The surface this binder covers on NudJ, a phosphatase from Escherichia coli, combines a helix bearing a tryptophan with neighbouring strands and loops that carry several acidic residues. The binder is a nanobody, with three variable loops, CDR1 to CDR3, set on a framework.

Target sequence: MFKPHVTVACVVHAEGKFLVVEETINGKALWNQPAGHLEADETLVEAAARELWEETGISAQPQHFIRMHQWIAPDKTPFLRFLFAIELEQICPTQPHDSDIDCCRWVSAEEILQASNLRSPLVAESIRCYQSGQRYPLEMIGDFNWPFTKGVI

Starting binder sequence: EVKLVESGGGLVQPGGSLRLSCAASGRTSSIFLTGWYRQTPGKQRDLVAGIYSGGRTMYGDSVKGRFTISRDNTKNTVYLQMNSLKPEDTAVYYCAAIQLTTGRTRSIEYWGQGTQVTVSS

Co-folded model of the target and the binder:
Amino acid sequence: MFKPHVTVACVVHAEGKFLVVEETINGKALWNQPAGHLEADETLVEAAARELWEETGISAQPQHFIRMHQWIAPDKTPFLRFLFAIELEQICPTQPHDSDIDCCRWVSAEEILQASNLRSPLVAESIRCYQSGQRYPLEMIGDFNWPFTKGVI
Amino acid sequence: EVKLVESGGGLVQPGGSLRLSCAASGRTSSIFLTGWYRQTPGKQRDLVAGIYSGGRTMYGDSVKGRFTISRDNTKNTVYLQMNSLKPEDTAVYYCAAIQLTTGRTRSIEYWGQGTQVTVSS
């Protein structure tokens, strides 16, 4: 059975700068948006908030949906990647809780678009989608709670 | 509003065990993470363990294998079972929860008042 990976990513913007996470992969420090896989028993919006908190320490959540990208990674892994926008009023400190994340940086769009150390071309593509003004309401991604009701606390 | 109340702290010898409880009350819908932090004087709070609304857990490196976080949804209570306690586990332990909010950018963070755990000979 064909089962693509489902991931979420956030374009996090404040004061003209964008948040990237830095992770060392095969000895190279690579930039990405805060991002990760959808896990069991959570919505896409919840996954985006969770990954943001895990990788950056920021307690925030998506405001808009930007775009879903269907793509195949170089290792042939198929993905559905859901990209969200998070607008913060000001640049804030970060504290990654995920030990795989070396640090976070607030960088300009130009720095990302010209960087040679992006995790994938989707990092730059995400900035281009954001700059194009693509913004859709989160209600486009419906949460349907049947037959189960999610647990709380 | 959500109110968090910790209990179960105390004095214990090295190698001993304690079980902390965090009881939540109020409007607890949309809490996606409940966890435990600890703080020693003069230092910032460190994440000890967390449990997501879906049940997945996470642990700080220094407590993996010794501490277990769990949840009883019927009591709105999260527990931290602390085994093989060491003097470096001595700290004030705080329960915290993160709640998603409809139509807002910032999630809401709630904190309990803390419970002291002391591990000494």
């Amino acid at each position: 059975m064909f089962k693509p990976h489902v991931t979420v990513a956030c374009v996090v913007h404040a004061e003209g700068k964008f948040l990237v996470v830095e992770e060392t992969i095969n000895g190279k420090a690579l930039w990405n948006q805060p991002a990760g896989h959808l896990e069991a028993d959570e919505t896409l919006v919840e996954a985006a908030a969770r990954e943001l908190w895990e990788e950056t320490g920021i307690s925030a959540q998506p405001q808009h949906f930007i775009r879903m990208h269907q793509w195949i990674a170089p290792d042939k892994t198929p993905f559905l990647r859901f990209l969200f926008a998070i607008e913060l009023e000001q640049i804030c400190p970060t504290q990654p809780h995920d030990s795989d994340i070396d640090c976070c940086r607030w960088v300009s769009a130009e720095e990302i678009l010209q960087a040679s150390n992006l995790r994938s071309p989707l990092v730059a593509e995400s900035i281009r989608c954001y700059q194009s003004g693509q913004r859709y309401p989160l209600e486009m991604i419906g949460d349907f709670n049947w037959p189960f009701t999610k647990g709380v606390i | 509003e959500v109110k968090l109340v910790e209990s179960g702290g105390g004095l214990v010898q090295p190698g001993g065990s304690l079980r902390l409880s965090c009881a939540a009350s109020g409007r607890t819908s949309s809490i996606f993470l409940t966890g435990w932090y600890r703080q020693t004087p003069g230092k910032q709070r460190d994440l000890v363990a967390g449990i997501y609304s879906g049940g997945r857990t996470m642990y700080g490196d220094s407590v993996k294998g010794r501490f277990t976080i769990s949840r009883d949804n019927t009591k709105n209570t999260v527990y931290l079972q602390m085994n093989s306690l060491k003097p470096e586990d001595t700290a004030v332990y705080y329960c915290a929860a993160i709640q998603l909010t409809t139509g807002r950018t910032r999630s809401i963070e709630y904190w309990g008042q803390g419970t002291q755990v002391t591990v000494s000979s």

All structures and outcomes here are computed predictions, untested by experiment.

At the start, binder residues L33, L47, M58 and I98 surround target W53, while binder Y52 and R56 engage target E54. CDR3 runs along target S59 to Q63. Each trial alters the best design so far, called the template, and is compared with it.

Trial 1 combines S29M, L33M and R56D, and predicted affinity is severely compromised. In the template, binder S29 only grazes target V152, L33 rests on target W53, and R56 forms a salt bridge with target E54. An aspartate at 56 would face that glutamate with a like charge, a plausible cost. The variant cannot be placed reliably on the target, however, and the changes cannot be judged separately.

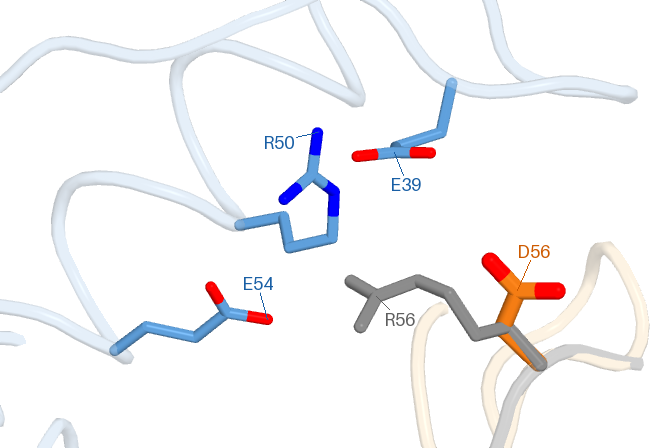
R56D laid onto the template's pose near target E39, R50 and E54, with the old side chain gray, the new one orange and target residues blue. These views use one predicted model apiece and draw its polar contacts as dashes; some don't hold up in repeat predictions, and the text doesn't count them.

Trial 2 makes the change M58I in CDR2. The predicted outcome for binding is an improvement. Both side chains lie against target W53, so the partner is the same. Isoleucine is branched and less flexible than methionine, and may offer the indole ring a firmer surface. M58I enters the template.

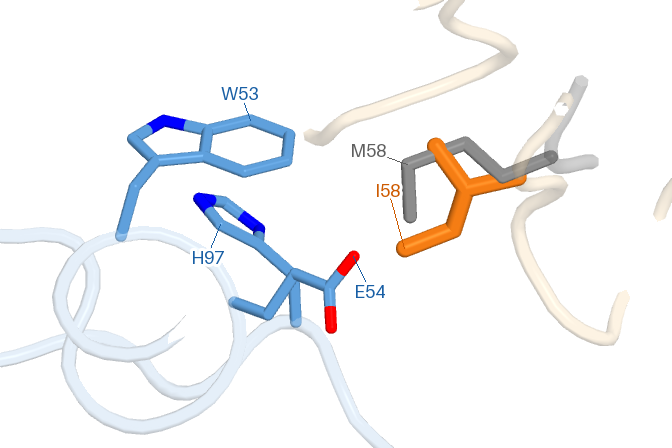
M58I beside target W53, E54 and H97.

Introduced in trial 3, T105N is predicted to impair binding. The CDR3 threonine pairs its backbone with that of target Q61 and hydrogen bonds to target Q63. Asparagine still touches Q63 but trades those bonds for one to the backbone of target E87, and binder R104 loses its backbone bond to target Q61. The exchange seems to loosen this part of the loop, and T105 stays.

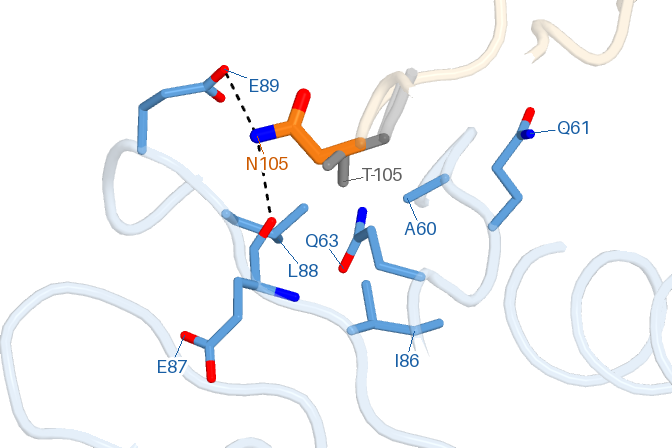
T105N among target Q61, Q63 and E87.

In trial 4, Y52K, I98Y and T105Y together strongly disfavor modelled binding. Each replaces a working residue: Y52 lies across target R50, W53 and E54, I98 touches target W53, and T105 bonds to target Q61 and Q63. No dependable pose emerges. Losing one ring at the helix while adding a bulky one elsewhere may spoil the fit around the tryptophan.

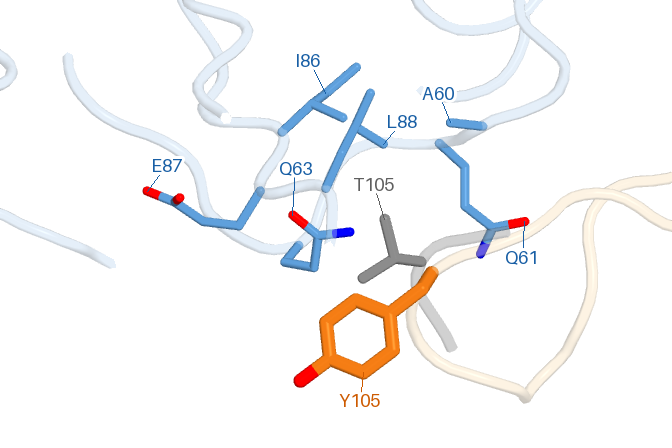
T105Y with target Q61, Q63, E87 and L88.

With S107N in trial 5, the binder is expected to bind less readily. Backbone pairing with target S59 survives, and the asparagine also touches target A60, but the serine's hydrogen bond to target Q61 disappears. In this setting, the added packing apparently does not repay the lost bond. The template stands.

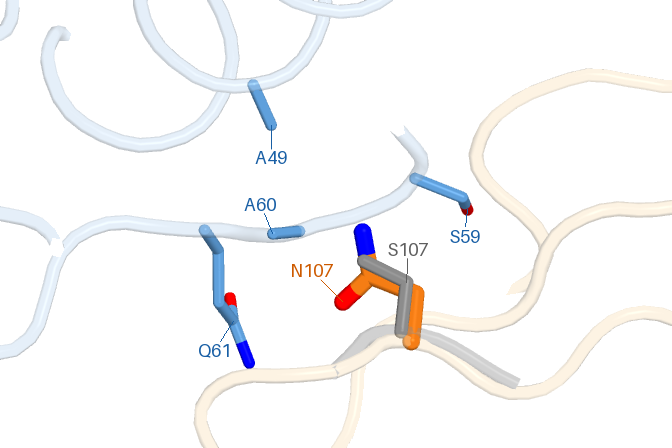
S107N beside target S59, A60 and Q61.

For trial 6, with L33E, I98L and E109N, computed affinity drops sharply. Binder L33 and I98 both contact target W53 in the template, and E109 hydrogen bonds to target S59. The variant's position is too uncertain to assign new contacts. L33E is a reasonable suspect, since burying a carboxylate in a hydrophobic cluster costs it its water, but it is not tested alone.

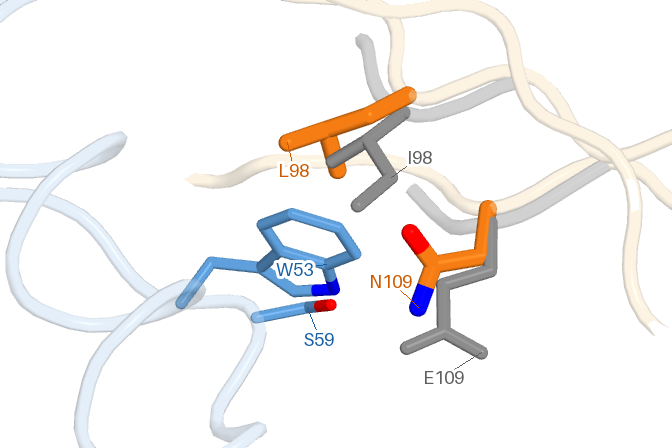
I98L and E109N laid onto the template's pose near target W53 and S59.

Trial 7 makes two CDR3 changes, Q99F and S107N. The predicted outcome is a large improvement. The binder shifts, and N107 hydrogen bonds to target S59 and to the backbones of target G57 and S59. Binder F32 gains packing against target W53, and binder D61 bonds to target S99. Binder R56 exchanges its salt bridge with target E54 for a bond to the backbone of target A40, while L100 leaves target E46 and T101 loses a bond to target Q61.

S107N alone fares worse on this same template, so adding Q99F makes the difference. Yet position 99 only brushes the target before and after. The phenylalanine may act indirectly, shaping the loop so that N107 finds better partners. Both changes are carried forward.

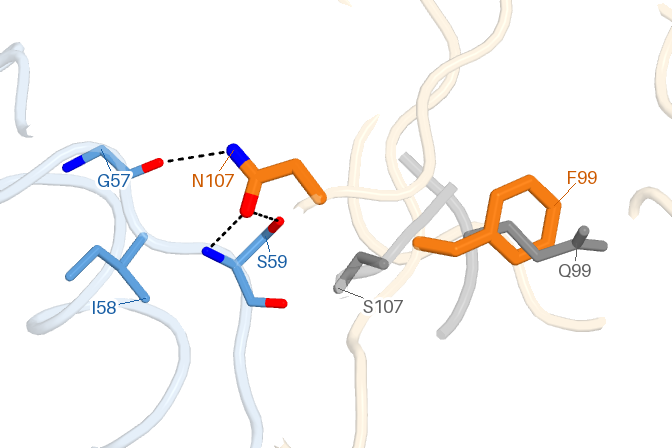
S107N and Q99F near target G57, I58 and S59, with the old binder laid onto the new pose.

Introduced together in trial 8, L33V, F99L and R106A improve predicted binding. V33 keeps the contact with target W53, and L99 stays as marginal as F99, so the ring appears dispensable here. R106 scarcely reaches target Q90, whereas the small, nonpolar A106 settles against target L88. Framework Y37 gains contact with target H97, and Q44 and R45 with target Q95, although binder T101 and G103 lose backbone pairings. Credit belongs to the set, which enters the template.

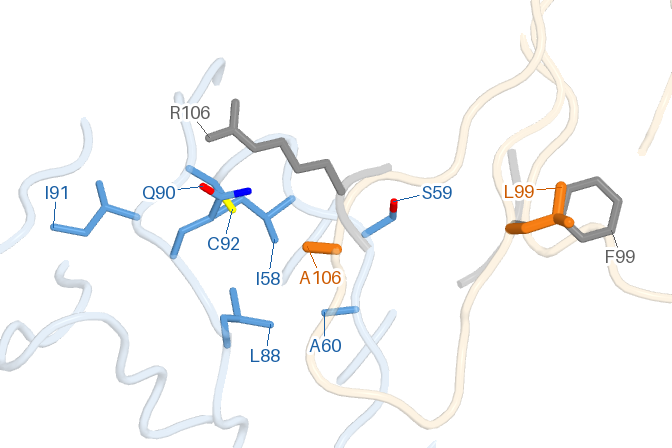
R106A and F99L with target S59, L88 and Q90.

In trial 9, Y52R, G103E and N107L strongly disfavor computed binding. The template's Y52 covers the helix and bonds to target E54, G103 makes a backbone bond to target Q63, and N107 holds target S59. Arginine would bring positive charge near target R50, glutamate would restrict a flexible backbone, and a leucine side chain cannot hydrogen bond. Without a trustworthy pose, these remain possibilities.

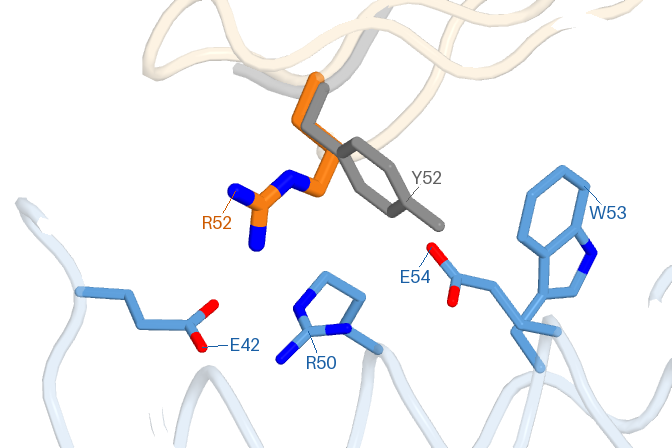
Y52R laid onto the template's pose near target E42, R50, W53 and E54.

Carrying R56D and A106W in trial 10, the binder is expected to bind far less readily. By now R56 touches target E39, bonds to the backbone of target A40 and forms a salt bridge with target E42. This acidic loop would probably repel an aspartate, and tryptophan may also fit poorly where A106 meets target L88. The variant finds no clear placement and is dropped.

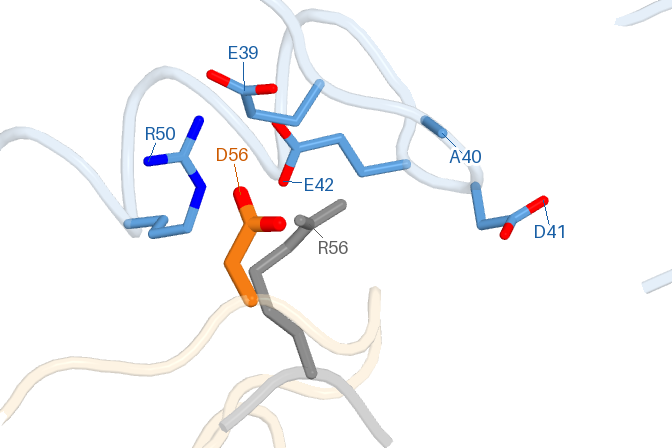
R56D beside target E39, A40, D41, E42 and R50.

Predicted affinity for T101N, in trial 11, is essentially unaltered. The threonine hardly touches target Q61, and the asparagine makes a backbone hydrogen bond to it. A new bond need not be a net gain, perhaps because it replaces one to water. The template keeps T101.

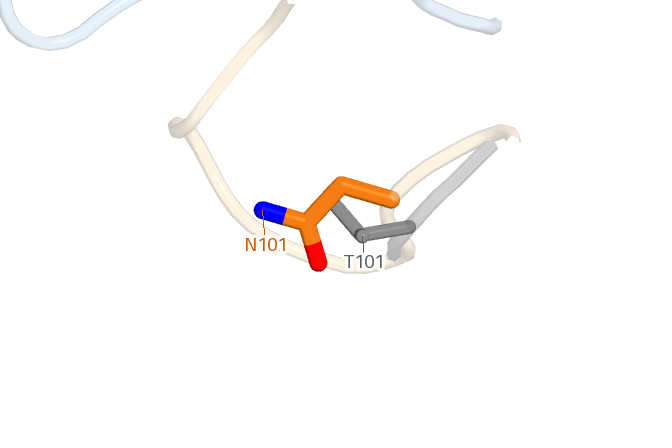
T101N, with no target residue close enough to be drawn.

Trial 12 makes the changes I98H and A106Y. The computed outcome for binding is about the same. Histidine preserves the packing against target W53. Tyrosine keeps target L88, adds target C92 and bonds to the backbone of target Q90, but binder R104 loses its salt bridge, packing and backbone pairing along target E87 to E89. Gains and losses may cancel, and neither change is kept.

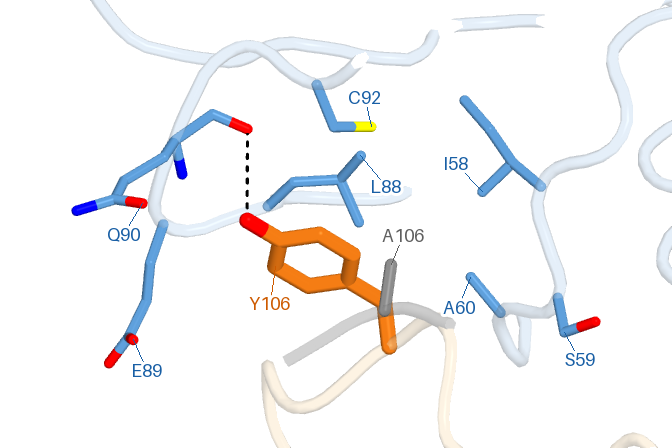
A106Y among target L88, E89, Q90 and C92.

Introduced in trial 13, G54N and A106P have no appreciable effect on predicted binding. Binder G54 has no lasting contact, while N54 reaches the backbone of target D41. Proline rests against target L88 as alanine does, and binder T105 gains a bond to target E89. The added polar contacts seem to be worth little, and the template stands.

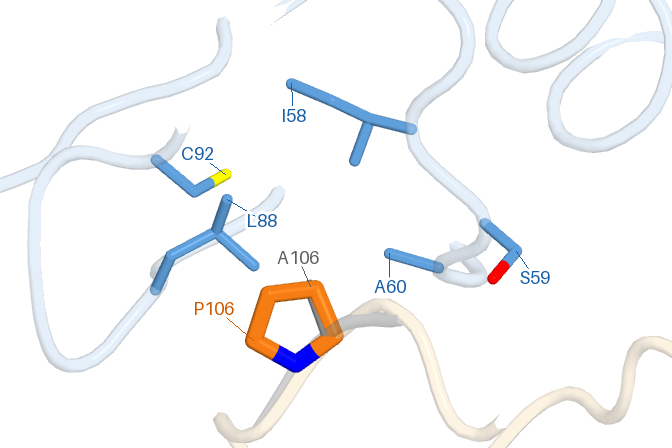
A106P near target A60, L88 and C92.

In trial 14, G54D, L99F and E109Y strongly disfavor modelled binding. None of these positions grips the target before or after, so their own contacts do not explain the result. The binder shifts, parting its F32 from target A49 and its Q44 and D46 from target Q95. Repulsion between D54 and the acidic loop around target D41 is one possible cause.

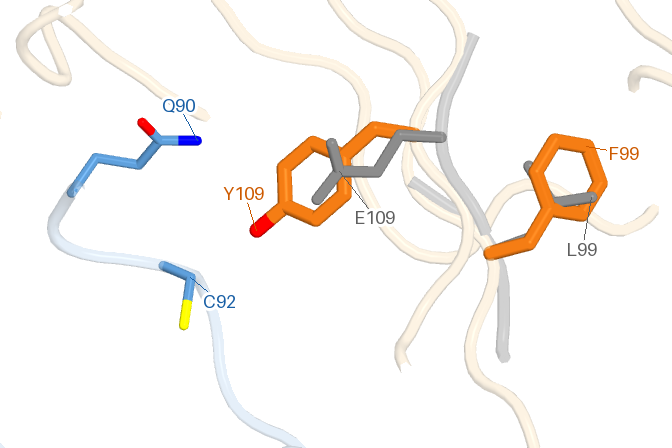
E109Y and L99F with target Q90 and C92, the old binder laid onto the new pose.

With R56Y, I58L and R104S in trial 15, the binder is predicted to bind far less readily. L58 retains the packing against target W53 and E54. Y56 leans on target R50 but abandons the acidic loop, and S104 keeps its backbone pairing with target E89 but loses the salt bridge to target E87. Binder Q44 also leaves target Q95. Removing both arginines from their acidic partners is the likeliest explanation.

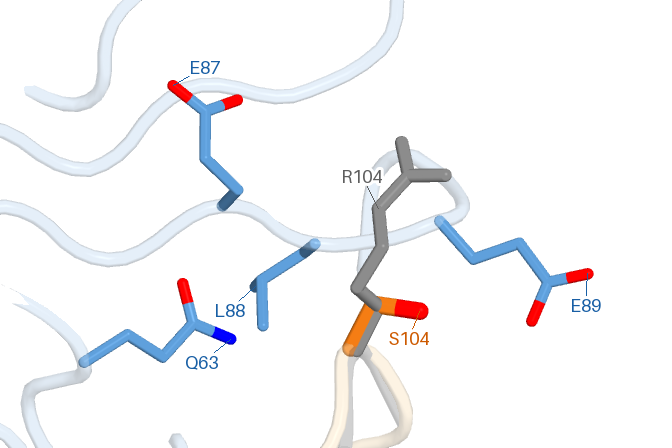
R104S beside target Q63, E87, L88 and E89.

For trial 16, with L99F and A106P, computed affinity is about unaltered. Position 99 goes from a glancing contact to a backbone bond with target S59, proline maintains the contact with target L88, and binder T105 again bonds to target E89. Neither change is kept. Tolerance of L99F here suggests that the drop in trial 14 involves G54D or E109Y.

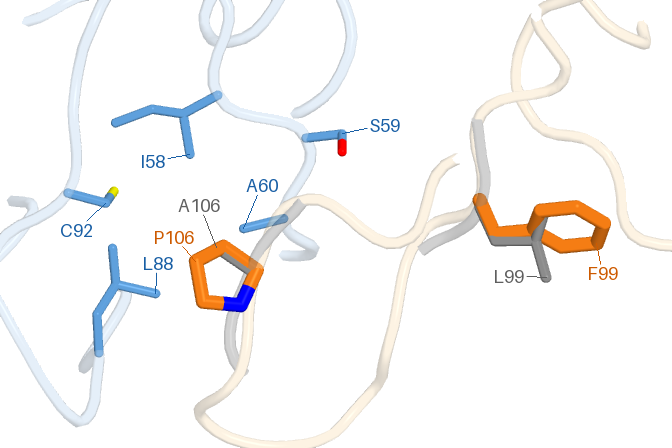
A106P and L99F with target S59, A60 and L88.

The best design overall is the template from trial 8. It differs from the start by L33V, M58I, Q99L, R106A and S107N, and is predicted to bind far better.

Final binder sequence: EVKLVESGGGLVQPGGSLRLSCAASGRTSSIFVTGWYRQTPGKQRDLVAGIYSGGRTIYGDSVKGRFTISRDNTKNTVYLQMNSLKPEDTAVYYCAAILLTTGRTANIEYWGQGTQVTVSS

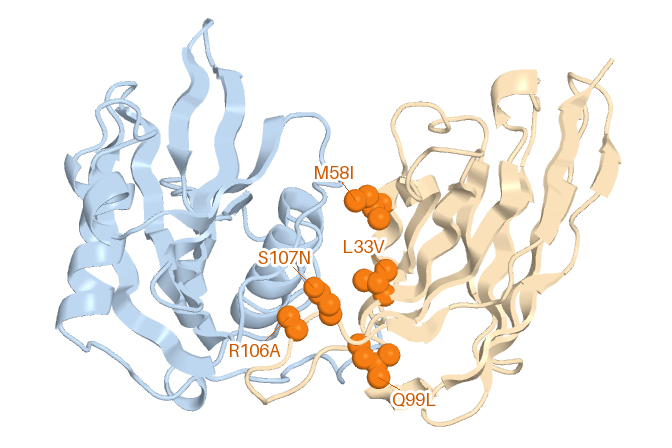
The whole final complex, with the target pale blue, the binder pale orange and the side chains that differ from the start as orange spheres.

The predictions favor a binder that surrounds target W53 with nonpolar and aromatic side chains, here F32, V33, L47, Y52, I58 and I98. The preference for isoleucine over methionine at 58 is isolated by a single change, whereas most other preferences are inferred from combinations. Around this core, the predictions favor arginines at binder 56 and 104, facing target E42 and E87, and an asparagine at 107 bonding to target S59, provided a hydrophobic residue sits at 99. Framework contacts with target Q95, H97 and S99 extend the interface.

Binder position 106 is more permissive, with alanine, proline and tyrosine all able to rest against target L88, and extra hydrogen bonds from positions 54 and 101 bring no evident gain. The combinations to avoid are those that put charge into the cluster around the tryptophan, place acidic side chains beside the target's acidic loop, or strip the arginines from their salt bridges.